# A helical minibinder against a Paramecium S1 motif protein

The target was an S1 motif domain-containing protein from Paramecium, possibly just one domain of it. Its binding site was a largely hydrophobic patch of strands and loops, bordered by charged residues and a helix.

Target sequence: MFYHIKGLKTKLSIEPNYLDQLKDQKFILEQIVQKLEGKYFDDVGYIIYIAKCMNYNKNLDEQIDALIEEDGTVRVVIKFEAIVFKIQEKEIVDVEVSKCEAQAVFAKLGPIDFIIPRDKLPANFTYSNESYKEEDEEVIKQGTKLRVQVQKTNYKQGKLRAFAHLTGDNLDNICGILSDDLKL

Starting binder, 65 residues: MTLEEAVEKALELLEKKGSRIKPGDQEIAELLIPLVKERYRELGPKIEKRAVQIIQFLIKIFAQQ

In silico complex, binder last:
Amino acid sequence: MFYHIKGLKTKLSIEPNYLDQLKDQKFILEQIVQKLEGKYFDDVGYIIYIAKCMNYNKNLDEQIDALIEEDGTVRVVIKFEAIVFKIQEKEIVDVEVSKCEAQAVFAKLGPIDFIIPRDKLPANFTYSNESYKEEDEEVIKQGTKLRVQVQKTNYKQGKLRAFAHLTGDNLDNICGILSDDLKL
Amino acid sequence: MTLEEAVEKALELLEKKGSRIKPGDQEIAELLIPLVKERYRELGPKIEKRAVQIIQFLIKIFAQQ
Repeated sequence: MFYHIKGLKTKLSIEPNYLDQLKDQKFILEQIVQKLEGKYFDDVGYIIYIAKCMNYNKNLDEQIDALIEEDGTVRVVIKFEAIVFKIQEKEIVDVEVSKCEAQAVFAKLGPIDFIIPRDKLPANFTYSNESYKEEDEEVIKQGTKLRVQVQKTNYKQGKLRAFAHLTGDNLDNICGILSDDLKL
Repeated sequence: MTLEEAVEKALELLEKKGSRIKPGDQEIAELLIPLVKERYRELGPKIEKRAVQIIQFLIKIFAQQ
């Protein structure tokens, strides 16, 4: 779920009256934090924390790569490292059910919406009254915790969605319905 | 919530959930919390709200694991 990614790059556009601040590591870090943290970027994930930037490591003796644009703004390329939150295919994760429908179970892990299709639930489960039941015993409802395997992810309209499996090849001992075993 | 209250809650959840969290995710979380505190100290109070938001994000993820 959490990854340390190195070798990331971003471009800052800075007004000319801020040119003298390009050597200030604090200013540069503030700019890229405001731009990038808490946002999703394709092939990167959710940027949680910018760990290092080239201008942040006190190695600013070298000239920062900067280009003056036609409108007089200055474009600077900043190299950085980040800690990101993302999910990957085949990853095993715990999710909380938000609703049940006849075609699927919907769940969440942080900002990520999960869909577990009906055909990836046990075949003996039946849907009725906003829940899934095994032999008339309610087994999946809103608030139920599931351990699932990520099948694929899709980013659209500012939302990350994942399709996951509760059952399938080699999942029977790994995935399942989680009991509330954290009651102390 | 203050940064220190958020950090305390995150560390408590991490300890309580530690056996359920993947070792790699636990290691990164253990590193990230002091890094967030250092950023607050380094950049000063104007980023405190963002530091709290980062810790609250971690609390949400750990609570779901």

All structures and outcomes here came from prediction rather than measurement, and real binding may differ. Each variant was made by mutating the incumbent, the best binder up to that point. Residues belong to the binder unless marked as the target's.

## Helix 2 and the surface around target Y49

The first variant, R39->V with R50->Q, was predicted to destabilize the complex severely. On helix 2, R39 had formed a salt bridge with target E37, lain against target Y49 and hydrogen-bonded to the backbone of target I50. R50, on helix 3, had also touched target E37. Valine cannot make those polar bonds, but the variant could not be placed reliably, so its contacts were unknown.

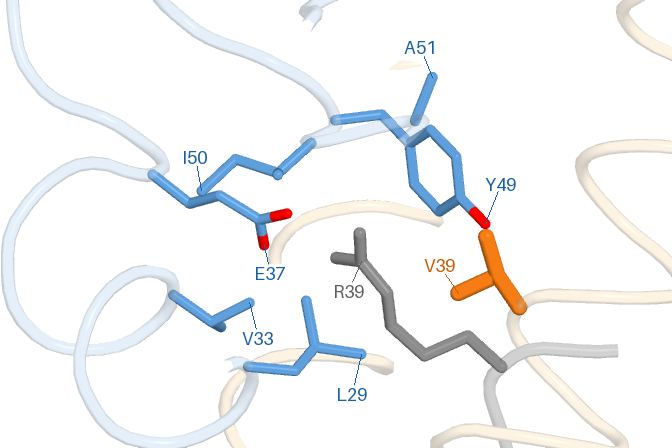
R39->V overlaid on the earlier binding position near target E37, Y49 and I50, with the old side chain gray, the new one orange and target residues blue. The close-ups each come from a single predicted structure, whose polar contacts are dashed; the text follows the consensus of the predictions, so the two can differ.

With R20->Y and R39->L, computed binding fell steeply. No dependable binding geometry emerged. Loop residue R20 had paired with target D94 and D181, so both mutations removed a positive charge facing acidic partners, and either could have been responsible.

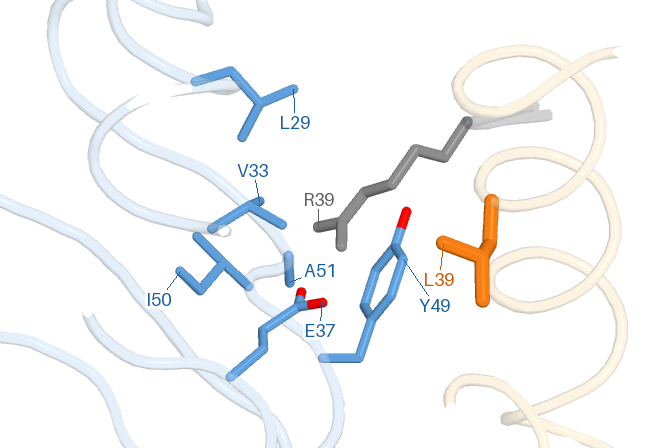
R39->L overlaid on the earlier binding position, near target E37, Y49 and I50.

L35->M with V36->L came out ahead in the prediction and became the incumbent. Both positions rested against target Y49 before and after, while R39 gained contact with target L29 and K17 moved away from the like charge of target K145. The longer hydrophobic side chains may have adjusted how helix 2 sat on the tyrosine ring.

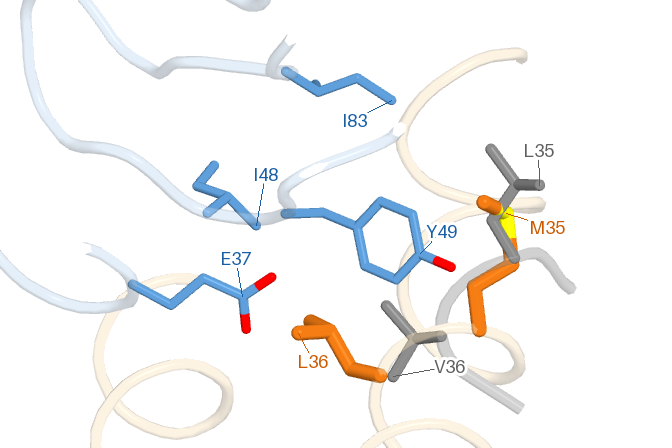
L35->M and V36->L with target E37, I48, Y49 and I83.

I28->Y with Q65->V left computed binding about level, and the incumbent stayed. Tyrosine met target F2 and I83 just as isoleucine had, suggesting room for a ring there. V65 only grazed target K145, giving up the glutamine's contact with target M1 and its hydrogen bond to the backbone of target D94.

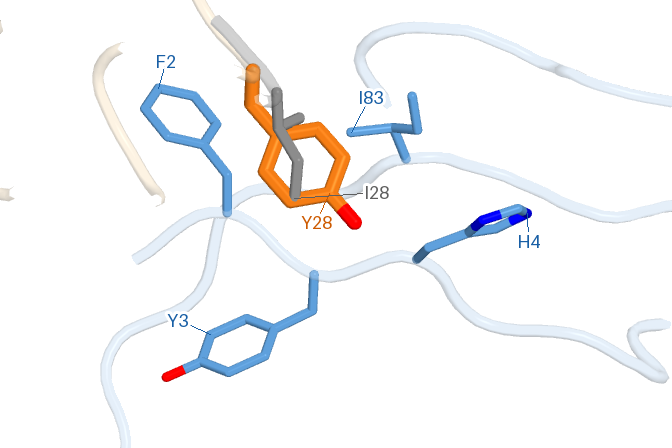
I28->Y beside target F2, Y3, H4 and I83.

## Helix 3 and the edges of the site

Combining I54->F with Q64->M was predicted to destabilize the complex greatly. I54 had sat against target E37, G38 and I48, and Q64 had hydrogen-bonded to the target backbone at K108 and G110. Crowding by the ring or loss of those bonds could have mattered, but the new structure was too uncertain to tell.

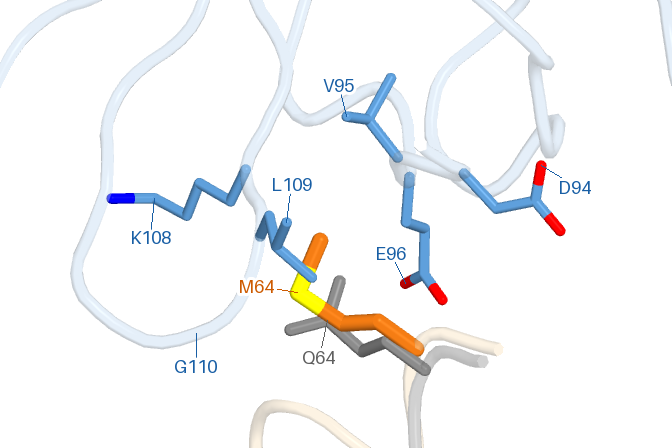
Q64->M overlaid on the earlier binding position, near target D94, V95, K108, L109 and G110.

L43->E with Q64->V came out behind in the prediction. L43 had touched target E30 and V33, whereas glutamate found no lasting partner, perhaps repelled by target E30. V64 traded the glutamine's hydrogen bonds for contact with target D94 and V95. The binder shifted, separating I28 from target F2 and L32 from target I48.

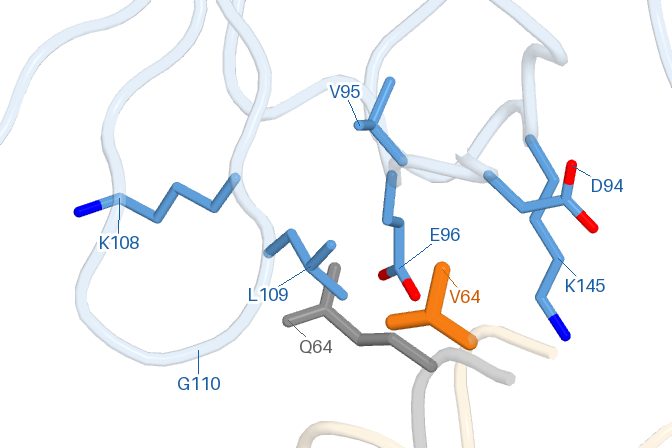
Q64->V among target D94, V95, L109 and G110.

When F57->E accompanied Q64->V, computed binding went up, and both mutations were carried forward. E57 kept the phenylalanine's contacts with target Y46 and P111 but lost target F85. V64 settled against target D94, V95 and L109, and the backbone of A63 gained a hydrogen bond to target K145. A compact nonpolar side chain plausibly suited this spot, although the two Q64->V variants showed that the accompanying mutation mattered.

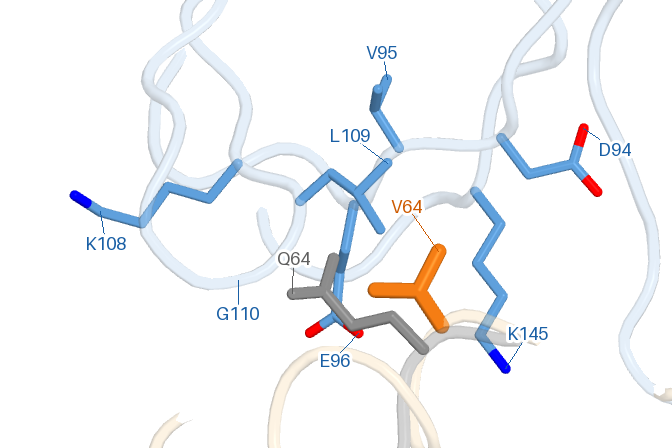
Q64->V with target D94, V95, E96, L109 and K145.

## The central strands and their flanking loops

M35->F with Q65->E fell far behind in the prediction. M35 had leaned on target Y49, while Q65 had only brushed target F2. A rigid ring may have fitted less well than leucine or methionine, but without a trustworthy structure the cause remained open.

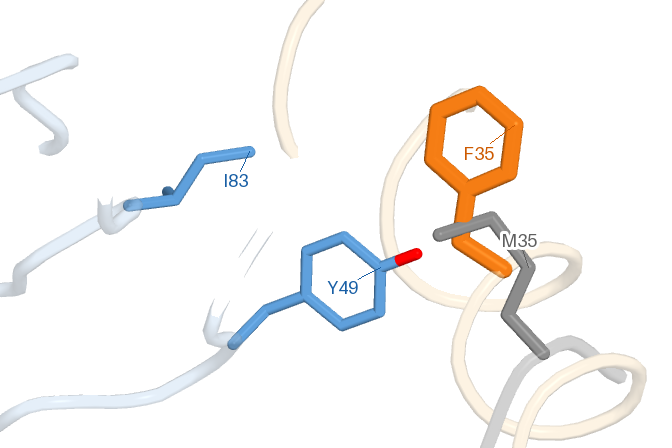
M35->F next to target Y49 and I83.

R39->Y with V64->Y sent computed binding sharply down. The binder's placement became uncertain. Tyrosine could not reproduce the salt bridge from R39 to target E37, and it may have been too bulky for the valine's place beside target V95 and L109.

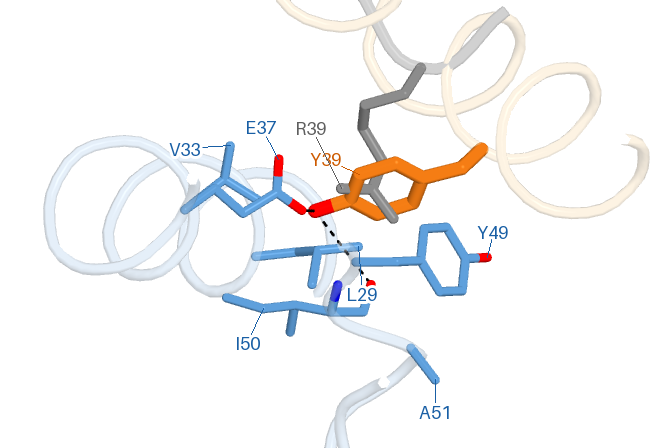
R39->Y with target L29, E37, Y49 and I50.

E42->L with E57->D was predicted to destabilize the complex. Position 42 went from a marginal contact with target K26 to nothing persistent. The shorter D57 hydrogen-bonded to target Y46 but no longer reached target P111, and D25 lost its contact with target M1 and its bond to the backbone of target F2. These losses may have outweighed the new bond.

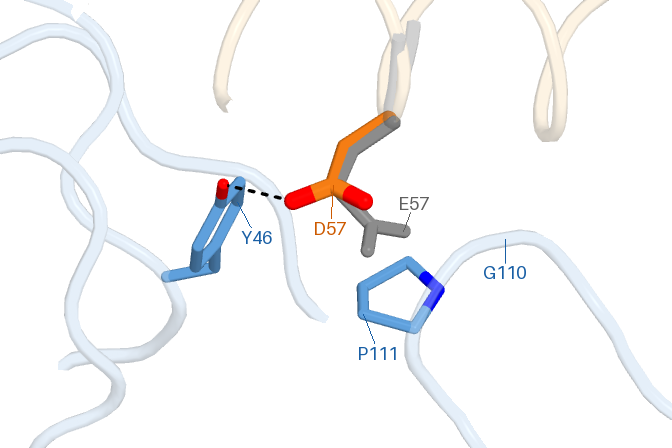
E57->D near target Y46, G110 and P111.

With G24->S and V64->N, computed binding dropped a long way. G24 had scarcely reached target M1, whereas V64 had lain against target D94, V95 and L109. Neither replacement held a contact, and the binder moved, bringing V7 onto target Y49 and L11 onto target H4 and I83. Losing the nonpolar contact at 64 was one plausible cause, though the glycine mutation could also have contributed.

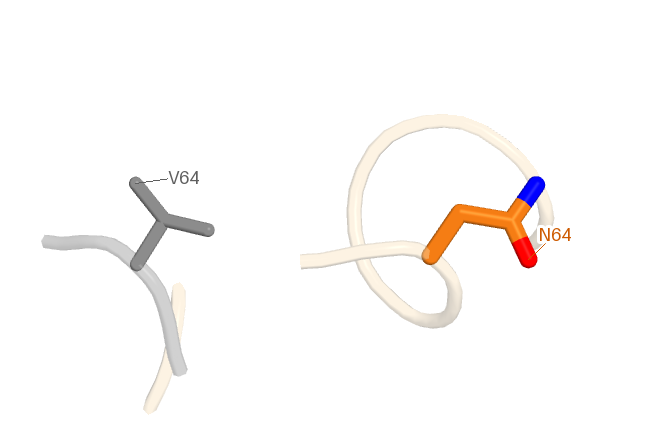
V64->N with the old binder overlaid on the new binding position and no target residue near enough to draw.

L36->V with E57->F, both returns to starting residues, was predicted to stabilize the complex and gave the new incumbent. V36 still touched target Y49. Where glutamate had met target Y46 and P111, F57 lay among target F2, I48, F85 and P111, a hydrophobic cluster that probably suited an aromatic ring. Elsewhere, K22 gained a salt bridge to target E91 and a bond to the backbone of target I92, and K16 reached target L184, although L32 and L43 lost some packing.

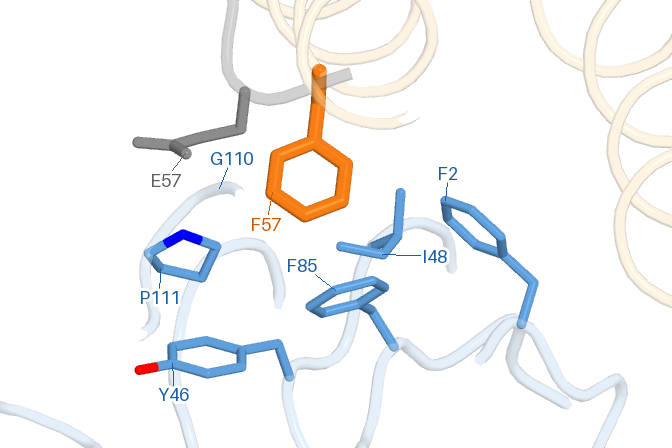
E57->F among target F2, Y46, I48, F85 and P111.

## Around target E37 and I48

V36->D with R50->Q came out far behind in the prediction. No reliable arrangement of the complex was found. V36 had faced target Y49, where burying a charge would probably be costly. R50 had bonded to the backbone of target I48 and formed a salt bridge with target E37, which neutral glutamine could not retain.

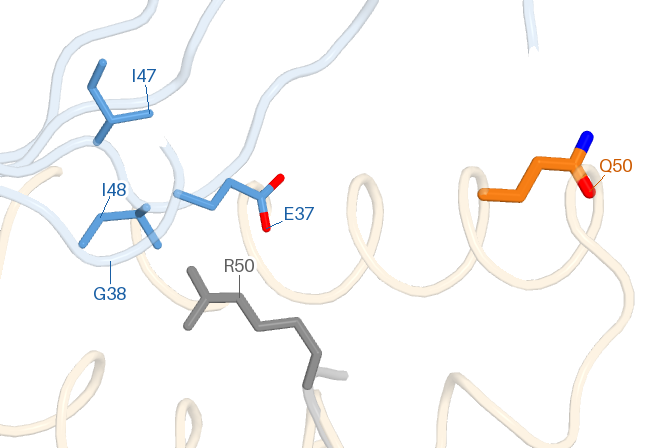
R50->Q overlaid on the earlier binding position, near target E37, G38, I47 and I48.

I54->H with Q65->K lowered computed binding greatly. Both original residues had made only glancing contacts in the incumbent. H54 pressed against target E37, G38, Y46 and I48 and hydrogen-bonded to the backbone of the last, while K65 had no steady partner. The binder sat differently, however, so the added local contacts may have come at the expense of the overall fit.

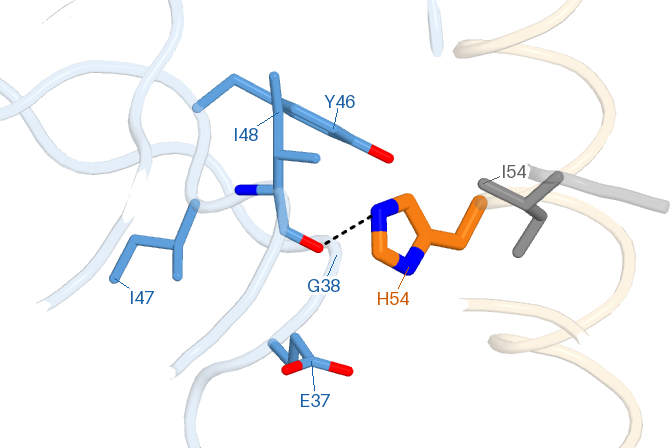
I54->H near target E37, G38, Y46 and I48, with the old binder overlaid on the new binding position.

## The target's N-terminus and nearby strands

I28->M with I61->L was predicted to destabilize the complex strongly. M28 kept target F2 and I83 but lost target H4, while L61 kept target F2, F85 and L109 and added target M1. Those small changes did not explain so large a drop. Farther away, K16 lost target L184, and K22 lost its bonds to target E91 and I92.

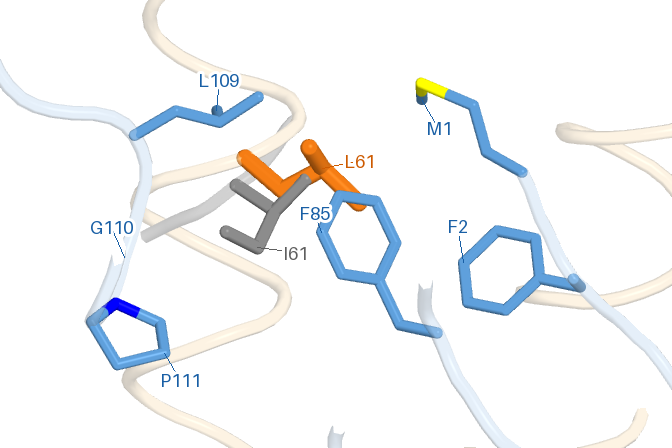
I61->L among target M1, F2, F85 and L109.

For I28->Q with V64->A, computed binding went down. Q28 retained target F2 but lost target H4 and I83. Alanine only skimmed target D94, L109 and K145, where valine had fitted against target D94, V95, E96 and L109. Reduced nonpolar packing was a likely cause, and R39 also lost its bond to the backbone of target I50.

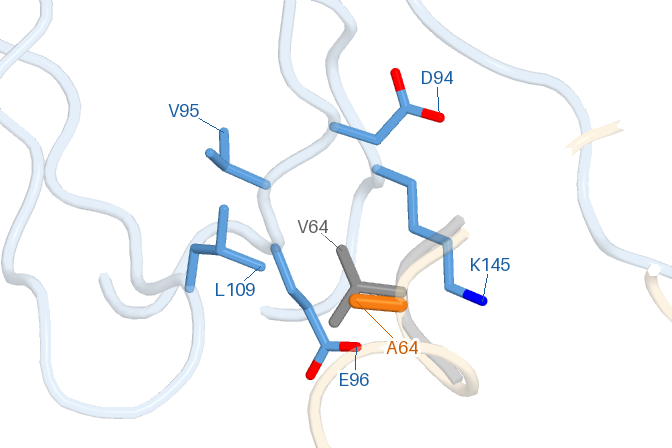
V64->A with target D94, V95, E96, L109 and K145.

D25->E with R39->Q landed far behind the incumbent in the prediction. D25 had hydrogen-bonded to the backbone of target M1 and F2. The longer glutamate still touched target M1 but lost those bonds and lay near the like charge of target E91. Q39 kept its packing and hydrogen bond with target Y49 but lost target L29, E37 and I50. Both length and charge appeared to matter in these polar contacts.

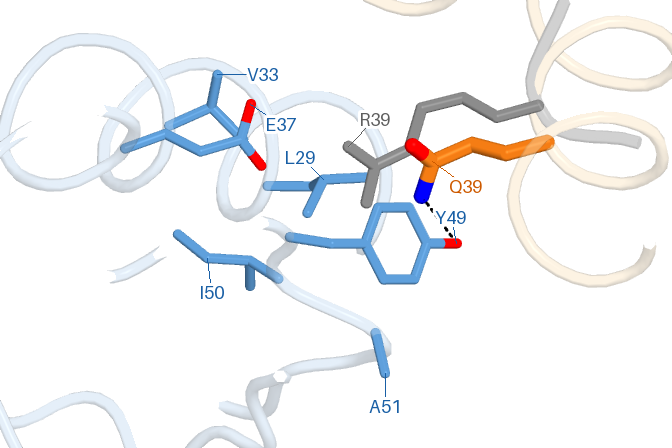
R39->Q beside target L29, E37, Y49 and I50.

## The whole interface

The best design was the incumbent produced by L36->V with E57->F. It differed from the start only by L35->M and Q64->V, yet came out far ahead of it in the prediction. Neither mutation was tested alone.

Final binder: MTLEEAVEKALELLEKKGSRIKPGDQEIAELLIPMVKERYRELGPKIEKRAVQIIQFLIKIFAVQ

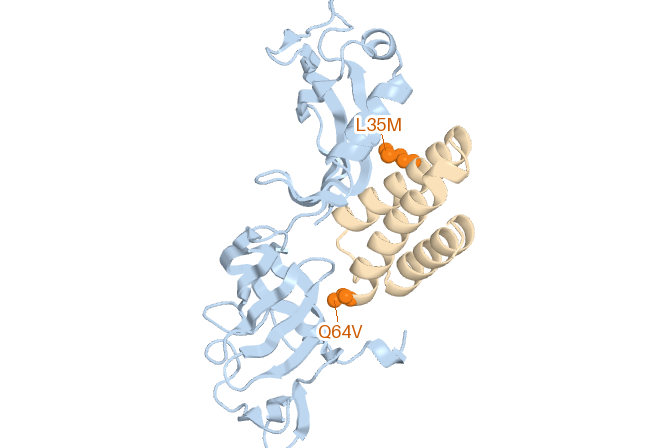
The final complex, with the target pale blue, the binder pale orange and side chains that differ from the start as orange spheres.

The predictions favored a hydrophobic face built from helices 2 and 3. Aliphatic L32, M35 and V36 covered target Y49, while I28, F57, L58, I61 and F62 gathered around target F2. Position 57 tolerated glutamate, but phenylalanine reached more of the hydrophobic cluster. At 64, valine was preferred beside target V95 and L109.

Around that face, the predictions favored well-placed polar groups: a short aspartate at 25 for the target's N-terminal backbone, arginines at 39 and 50 for target E37, and lysines at 22 and 46 for target E91 and E30, respectively.

Because mutations came in pairs, the changes to avoid are inferences. Computed binding fell sharply in every variant that replaced R39 or R50. It also fell in those carrying a charge at 36 or 43, a ring at 35 or 54, methionine at 28 together with leucine at 61, or alanine, asparagine, methionine or tyrosine at 64.